# Substitutions in a nanobody against a YdhG-like protein

The target was a YdhG-like domain-containing protein from Bacteroidota.

Target sequence: MIRAIDDFFYSKSEPVNGCLNALRAFILKFSPDINEVWRYSMPFYNNHGKRVCYIWINKKTGWPYLGIVQGNLVNHPDLIAENRSKMKILPIDPCIDLPVNTITEILNLALSI

Starting nanobody: EVQLVESGGRLVRTGGSLRLSCAASGYTFEDYAMGWFRQAPGKEREVVAAISAIEDDTWYADSVKGRFTISRDNAKNTVYLQMNSLKPEDTAVYYCARNRVFDGPYDDRSEYDYWGQGTQVTVSS

Modelled complex:
Amino acid sequence: MIRAIDDFFYSKSEPVNGCLNALRAFILKFSPDINEVWRYSMPFYNNHGKRVCYIWINKKTGWPYLGIVQGNLVNHPDLIAENRSKMKILPIDPCIDLPVNTITEILNLALSI
Amino acid sequence: EVQLVESGGRLVRTGGSLRLSCAASGYTFEDYAMGWFRQAPGKEREVVAAISAIEDDTWYADSVKGRFTISRDNAKNTVYLQMNSLKPEDTAVYYCARNRVFDGPYDDRSEYDYWGQGTQVTVSS
């Protein structure tokens, strides 16, 4: 039986599949205290028991995005709310390399809360 | 099986208030976003409010902002819609719906996979 998180990360076509797995690896390497869980039918990343961020895909654009749970407390010019009141996201173009500097800035801010 | 049962719809006067309830069963309620939709006669079903599974992240249609409040009680597997300052144009059948996933476009009807039977709200002048 395939675990749901395995299905999420390995069932997408390229270039989305590579982008998702690169983002997953980057988040998990970012801090030894980050752990991955399958929650709310998507991958979530906790730090010291607190939910920090998640990975999902915008159905209309097909783009992966990094979601920040407490986005309302993170001031970063590349985070957008769209129709969310607290959470914010960073859309990620799957056709280019990860914006690692931007993701680093965002994760540093999110983890400092 | 997933079931959503709305209640609380009735006739109220313009300017009145009403609280709708939606009892959910057959799934892990706390894992899913929920929405309230409405359908007036001759109109398409439209989203009025949505609430995430976490952090009480909410969304409201412009036509109801400041008047309607969506909330949830995970212990009771129930989502609510508090409707204040009601207007005749709020007259509709109100439907509770489950979003397929935690986070997605809250205003995209195609992301909602289970629906209740609806409860009629009628606002009289």
């Amino acid at each position: 039986m395939i675990r749901a998180i395995d299905d999420f990360f390995y069932s997408k076509s390229e270039p989305v599949n590579g982008c998702l797995n690169a983002l997953r690896a980057f988040i998990l390497k970012f801090s030894p205290d980050i752990n991955e869980v399958w929650r709310y039918s998507m991958p979530f990343y906790n730090n010291h028991g607190k939910r920090v961020c998640y990975i999902w895909i915008n159905k209309k654009t097909g783009w992966p995005y990094l979601g920040i749970v407490q986005g309302n407390l993170v001031n970063h010019p590349d985070l957008i709310a769209e129709n969310r009141s607290k959470m914010k996201i960073l859309p990620i173009d799957p056709c280019i390399d990860l914006p690692v500097n931007t993701i680093t800035e965002i994760l540093n801010l999110a983890l400092s809360i | 099986e997933v079931q959503l049962v709305e209640s609380g719809g009735r006739l109220v006067r313009t300017g009145g208030s009403l609280r709708l309830s939606c009892a959910a069963s057959g799934y892990t309620f706390e894992d899913y976003a929920m929405g309230w939709f409405r359908q007036a006669p001759g109109k398409e079903r439209e989203v009025v409010a949505a609430i995430s599974a976490i952090e009480d992240d909410t969304w409201y249609a412009d036509s109801v902002k400041g008047r309607f409040t969506i909330s949830r009680d995970n212990a009771k597997n129930t989502v609510y819609l508090q409707m204040n300052s009601l207007k005749p144009e709020d007259t509709a059948v109100y439907y509770c719906a489950r979003n397929r996933v935690f986070d997605g476009p809250y205003d995209d009807r195609s992301e909602y996979d289970y629906w209740g039977q609806g409860t009629q709200v009628t606002v009289s002048s």

The target's site combined strands bearing M42, F44, Y54, W56 and Y65 with loops bearing Y40 and the stretch N83 to M87. Its basic residues included R39, R51, K59 and R84. Numbering is sequential along each chain, with no antibody scheme, and every substitution was in the binder. All structures and outcomes below were computed, so they remain predictions untested by experiment.

## 1. F102V

In CDR3, F102 lay against target Y40, M42, F44, Y54 and M87. Calculations indicated that F102V favored complex formation relative to the start, and this variant became the working design. Valine retained only target Y40 and M42, suggesting that the ring had been too bulky despite its wider reach.

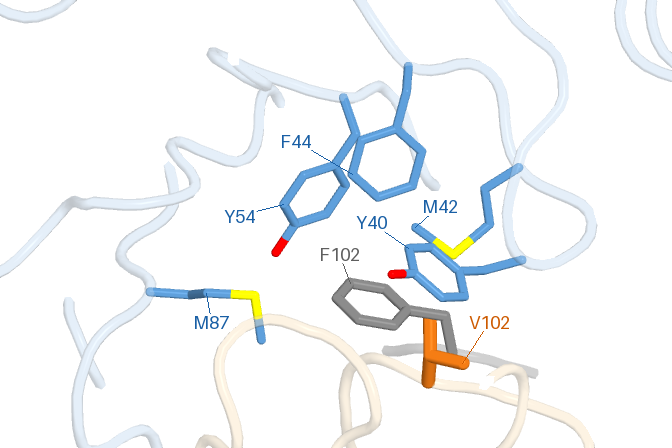
F102V, with the old side chain gray, the new one orange, and target Y40, M42, F44, Y54 and M87 blue. Each close-up shows one of several predicted models, with close polar atoms joined by dashes; some don't hold up in repeat predictions, and the text doesn't count them.

## 2. D57Y+E111Y

In CDR2, D57 hydrogen-bonded to the target's S85 side chain and S85 to M87 backbone. In CDR3, E111 formed a salt bridge with target K59. The predicted verdict was destabilizing, and the pair was dropped. Binder Y57 merely rested on target K86, while binder Y111 hydrogen-bonded to target N58. New contacts elsewhere apparently failed to make up for the lost polar ones.

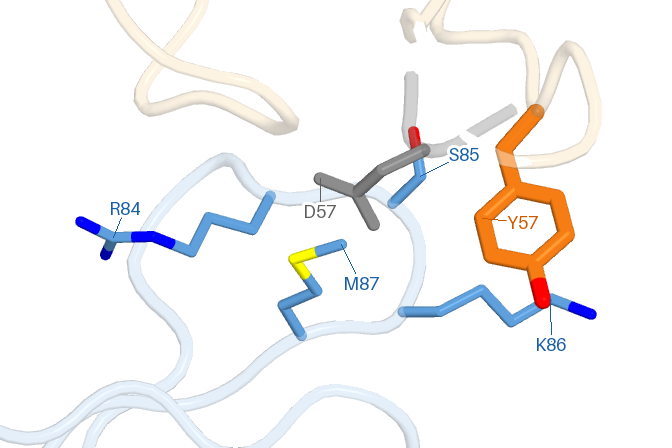
D57Y beside target R84, S85, K86 and M87.

## 3. G104T+Y106N

In CDR3, G104 had no stable contact, and Y106 grazed target N83 and M87. Swapped into the working design, the pair impaired modelled binding and was discarded. Threonine reached target R84, but binder D57 lost its bond to the target's M87 backbone, and binder V102 left target Y40. Either substitution may have disturbed how the loops sat.

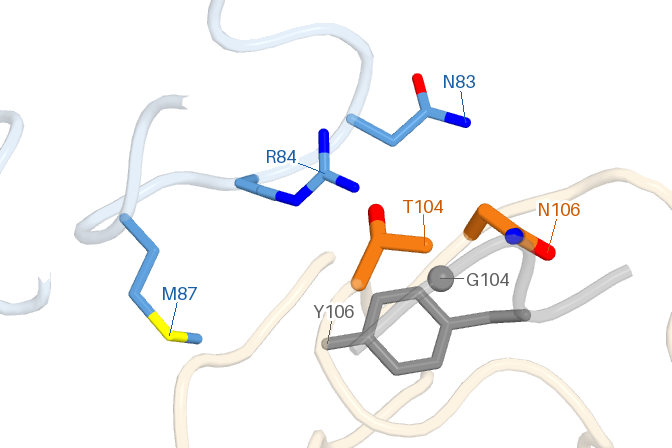
G104T+Y106N near target N83, R84 and M87.

## 4. I54L+E111D

In CDR2, I54 touched target Y40, F44, V69 and M87, while binder E111 paired with target K59. Calculations indicated that these substitutions strongly favored complex formation, and both joined the working design.

Leucine settled against target F44, Y54 and M87. Aspartate kept the salt bridge, and target K59 also gained a salt bridge from binder D108 and a hydrogen bond from binder S110. Leucine, which branches farther from the backbone, may have fitted the hydrophobic patch better, and the shorter acid may have drawn CDR3 around the lysine. Their contributions could not be separated.

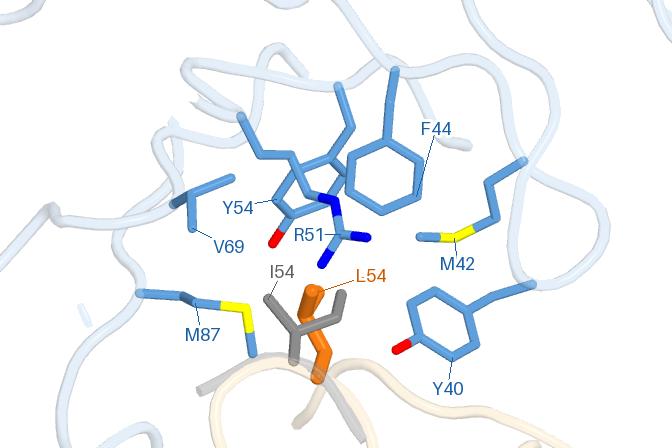
I54L among target Y40, F44, Y54, V69 and M87.

## 5. A53M+D57W

In CDR2, A53 sat against target Y40, and D57 gripped the target's S85 to M87 backbone. The computed verdict was strongly destabilizing, so neither substitution was kept. The nanobody could not be placed reliably. Both side chains grew, so crowding was plausible, and tryptophan could not accept hydrogen bonds as a carboxylate does.

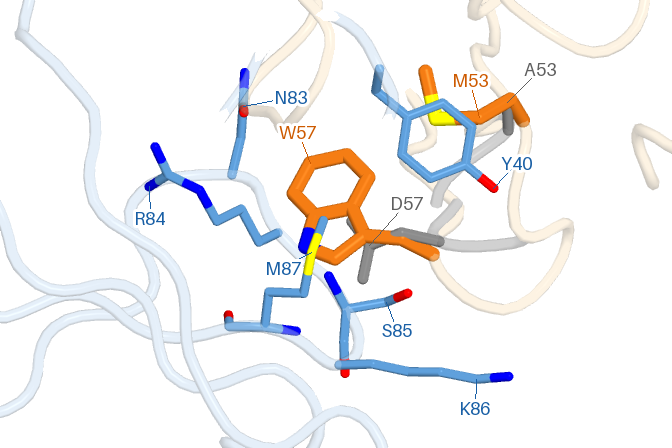
A53M+D57W laid onto the working design's pose, near target Y40 and N83 to M87.

## 6. D31T+P105R

In CDR1, D31 formed a salt bridge with target R39, while P105 in CDR3 brushed target E82 to R84. Introduced together, the substitutions greatly impaired predicted binding and were dropped. The nanobody shifted: threonine only grazed target Y40, arginine found no lasting partner, and binder D108 parted from target K59. Losing the R39 bridge, losing proline's rigidity or adding positive charge could each have contributed.

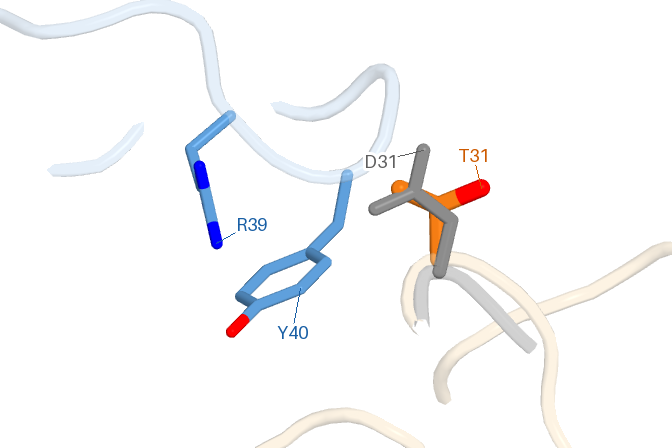
D31T beside target R39 and Y40.

## 7. V102I+P105K

Binder V102 contacted target Y40 and M42, and binder P105 skimmed target E82 to R84. Calculations indicated that the pair strongly disfavored complex formation, and the working design stood. Isoleucine kept valine's partners, while lysine just reached target N83. These contacts did not explain so large a decline.

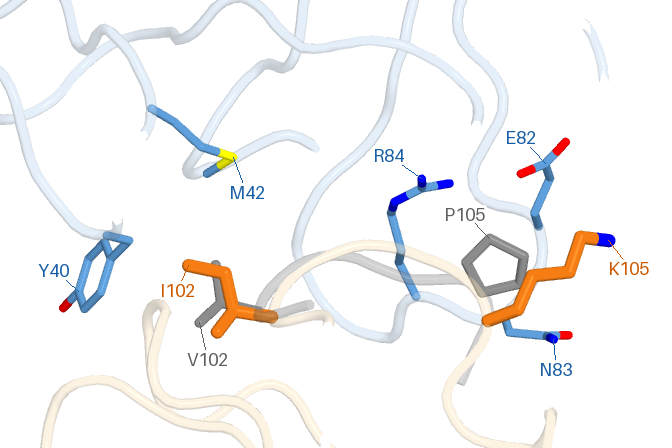
V102I+P105K with target Y40, M42 and E82 to R84.

## 8. D57L+D107S

Binder D57 hydrogen-bonded to target S85 through M87, and D107 in CDR3 lightly touched target N83. The variant was predicted to be strongly destabilizing and was set aside. No dependable arrangement of the complex emerged. Leucine resembles aspartate in shape but lacks its hydrogen-bonding oxygens, a likely cause, although D107S may have contributed.

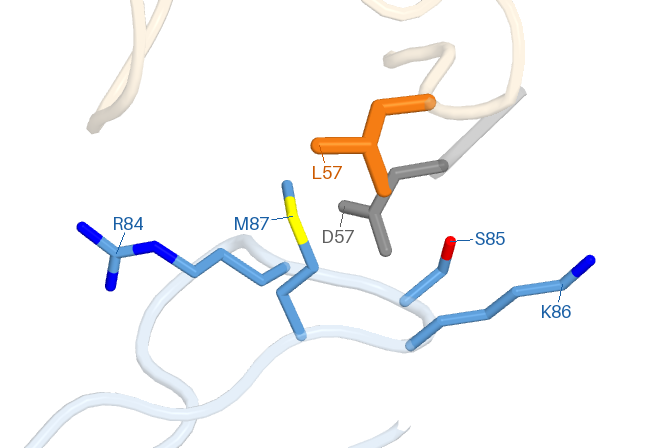
D57L beside target R84 to M87.

## 9. Y106K

Binder Y106 made only glancing contact with target N83 and M87. Swapped into the working design, Y106K alone greatly impaired computed binding and was rejected. Lysine grazed target N83. Despite some new contacts elsewhere, binder D57 and T58 lost hydrogen bonds to target M87 and S85, respectively. The ring may have supported the binder's loops, or positive charge may have suited this basic neighborhood poorly.

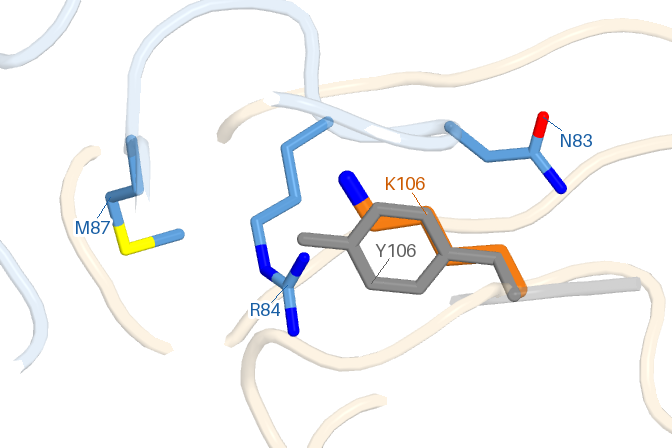
Y106K near target N83, R84 and M87.

## 10. A53I+D103Q

Binder A53 touched target Y40. In CDR3, D103 hydrogen-bonded to target Y54 and Y65 and formed a salt bridge with target R84. Calculations indicated that the pair strongly disfavored complex formation, and it was discarded. The binder's placement was too uncertain to assign contacts. Isoleucine may have crowded target Y40, or the longer, polar glutamine may have fitted poorly.

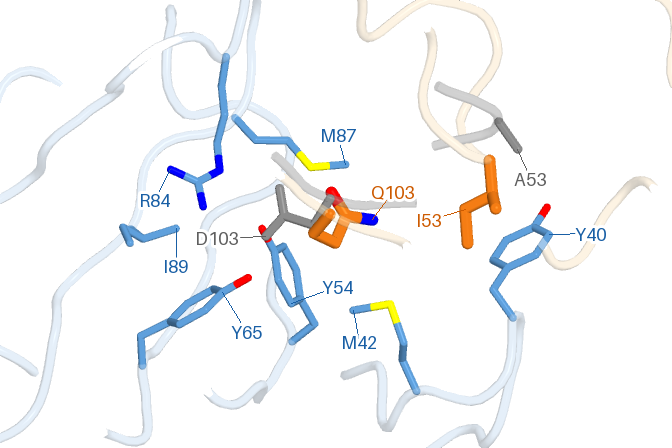
A53I+D103Q among target Y40, M42, Y54, Y65 and R84.

## 11. T58Q+D107Q

In CDR2, the backbone of T58 hydrogen-bonded to target S85, while binder D107 brushed target N83. The predicted verdict was strongly destabilizing, leaving the working design unchanged. Binder Q107 gained a hydrogen bond to target N83, but binder Q58 lacked the bond to target S85, and binder D108 lost its bridge to target K59. The new bond was probably a poor exchange.

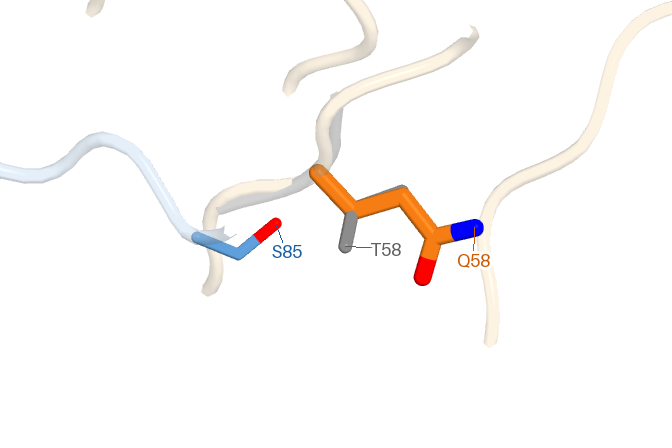
T58Q beside target S85.

## 12. Y106R+S110E

In CDR3, Y106 skimmed target N83 and M87, and S110 hydrogen-bonded to target K59. Placed in the working design, the pair sharply impaired expected binding and was dropped. The model gave no trustworthy geometry. The result echoed Y106K, suggesting again that a cation was a poor replacement for this ring, though S110E was not tested alone.

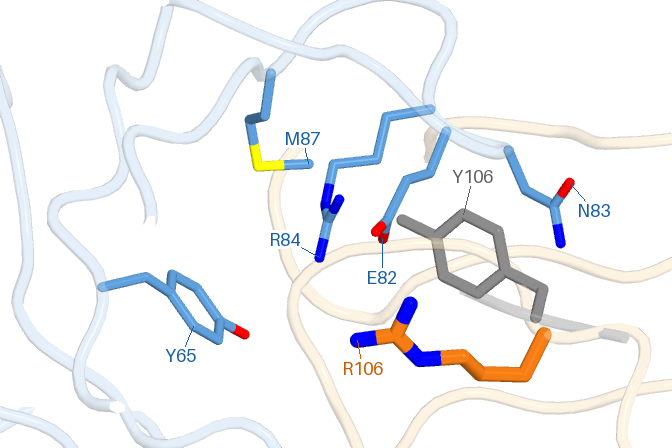
Y106R near target Y65, E82, N83, R84 and M87.

## 13. A33S+D103V

In CDR1, A33 had no persistent contact, whereas binder D103 made polar contacts with target Y54, Y65 and R84. Calculations indicated that the pair favored complex formation, and both substitutions were carried forward.

Serine likewise found no steady partner. Valine nestled against target M42, Y54 and W56, and its backbone hydrogen-bonded to target R84. Hydrophobic packing may have outweighed the lost polar contacts, including that of binder S110 with target K59, since burying a carboxylate means stripping away its water. An indirect contribution from A33S remained possible.

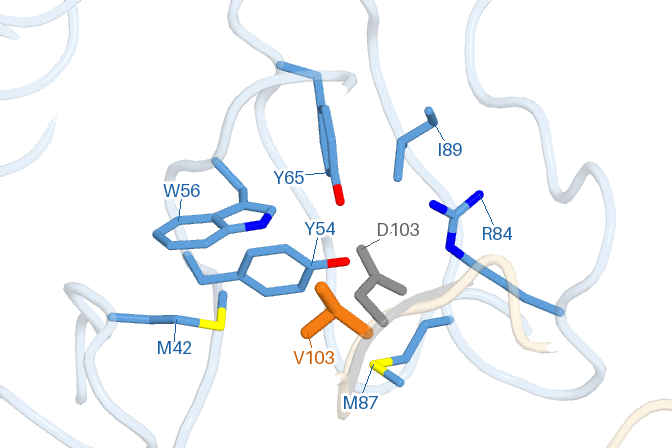
D103V among target M42, Y54, W56, Y65 and R84.

## 14. L54M+G104Q

Binder L54 now lay against target F44, R51 and M87, and binder G104 grazed target Y65 and R84. The computed verdict was destabilizing, and neither substitution was retained. Methionine traded target R51 for Y54 and V69, while glutamine bonded to the target's N83 backbone. However, binder V103 lost its bond to target R84, perhaps because replacing glycine restricted the neighboring backbone.

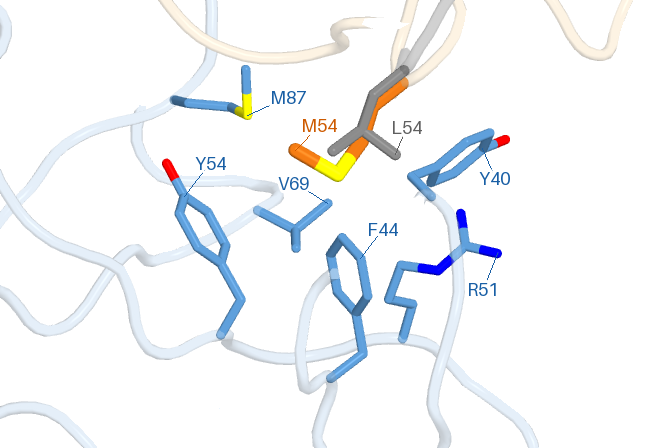
L54M among target F44, R51, Y54, V69 and M87.

## 15. D31K+L54V

Binder D31 paired with target R39, and binder L54 contacted target F44, R51 and M87. Swapped in together, the substitutions impaired predicted binding and were discarded. Lysine only brushed target Y40, while valine rested on target Y40 and M87. The charge reversal, the shorter reach or both probably outweighed a new bridge from binder E55 to target R51.

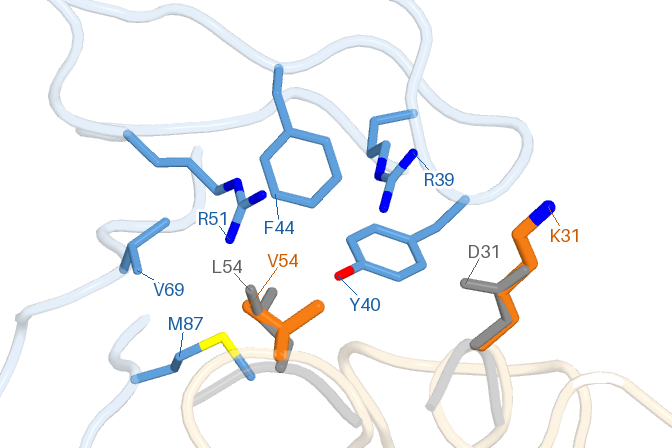
D31K+L54V with target R39, Y40, F44, R51 and M87.

## 16. P105W

Binder P105 lightly touched target N83 and R84. Calculations indicated that P105W disfavored complex formation, so proline stayed. Tryptophan only grazed target N83, and binder V103 lost its backbone bond to target R84, despite added packing elsewhere. Every variant replacing this proline fared worse, consistent with a role in shaping CDR3.

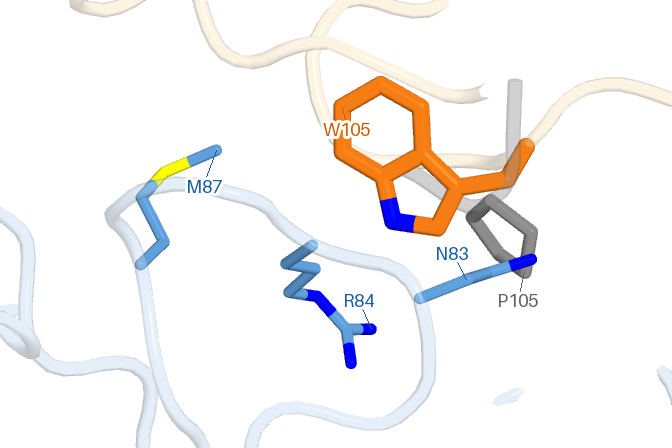
P105W near target N83, R84 and M87.

## What the target wanted from a binder

The best design overall was variant 13, carrying A33S+I54L+F102V+D103V+E111D. Its predicted binding was far better than that of the start.

Final nanobody: EVQLVESGGRLVRTGGSLRLSCAASGYTFEDYSMGWFRQAPGKEREVVAAISALEDDTWYADSVKGRFTISRDNAKNTVYLQMNSLKPEDTAVYYCARNRVVVGPYDDRSDYDYWGQGTQVTVSS

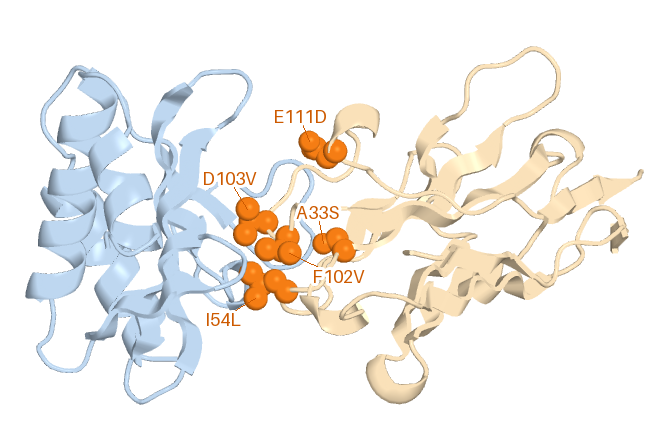
The final complex, with the target pale blue, the binder pale orange and the substituted side chains as orange spheres.

The predictions favored moderately sized aliphatic side chains at the hydrophobic center: binder L54 against target F44 and M87, binder V102 against target Y40, and binder V103 against target M42, Y54 and W56. Around that center they favored short acids, with binder D31 facing target R39, and binder D108 and D111 facing target K59. Binder D57, supported by E55, T58 and W59, held the target's N83 to M87 loop.

The predictions disfavored variants with more bulk at binder position 53, hydrophobic or aromatic replacements for D57, or added lysine or arginine, although most of this evidence came from paired substitutions. They also favored leaving binder G104, P105 and Y106 intact, even though these residues scarcely met the target.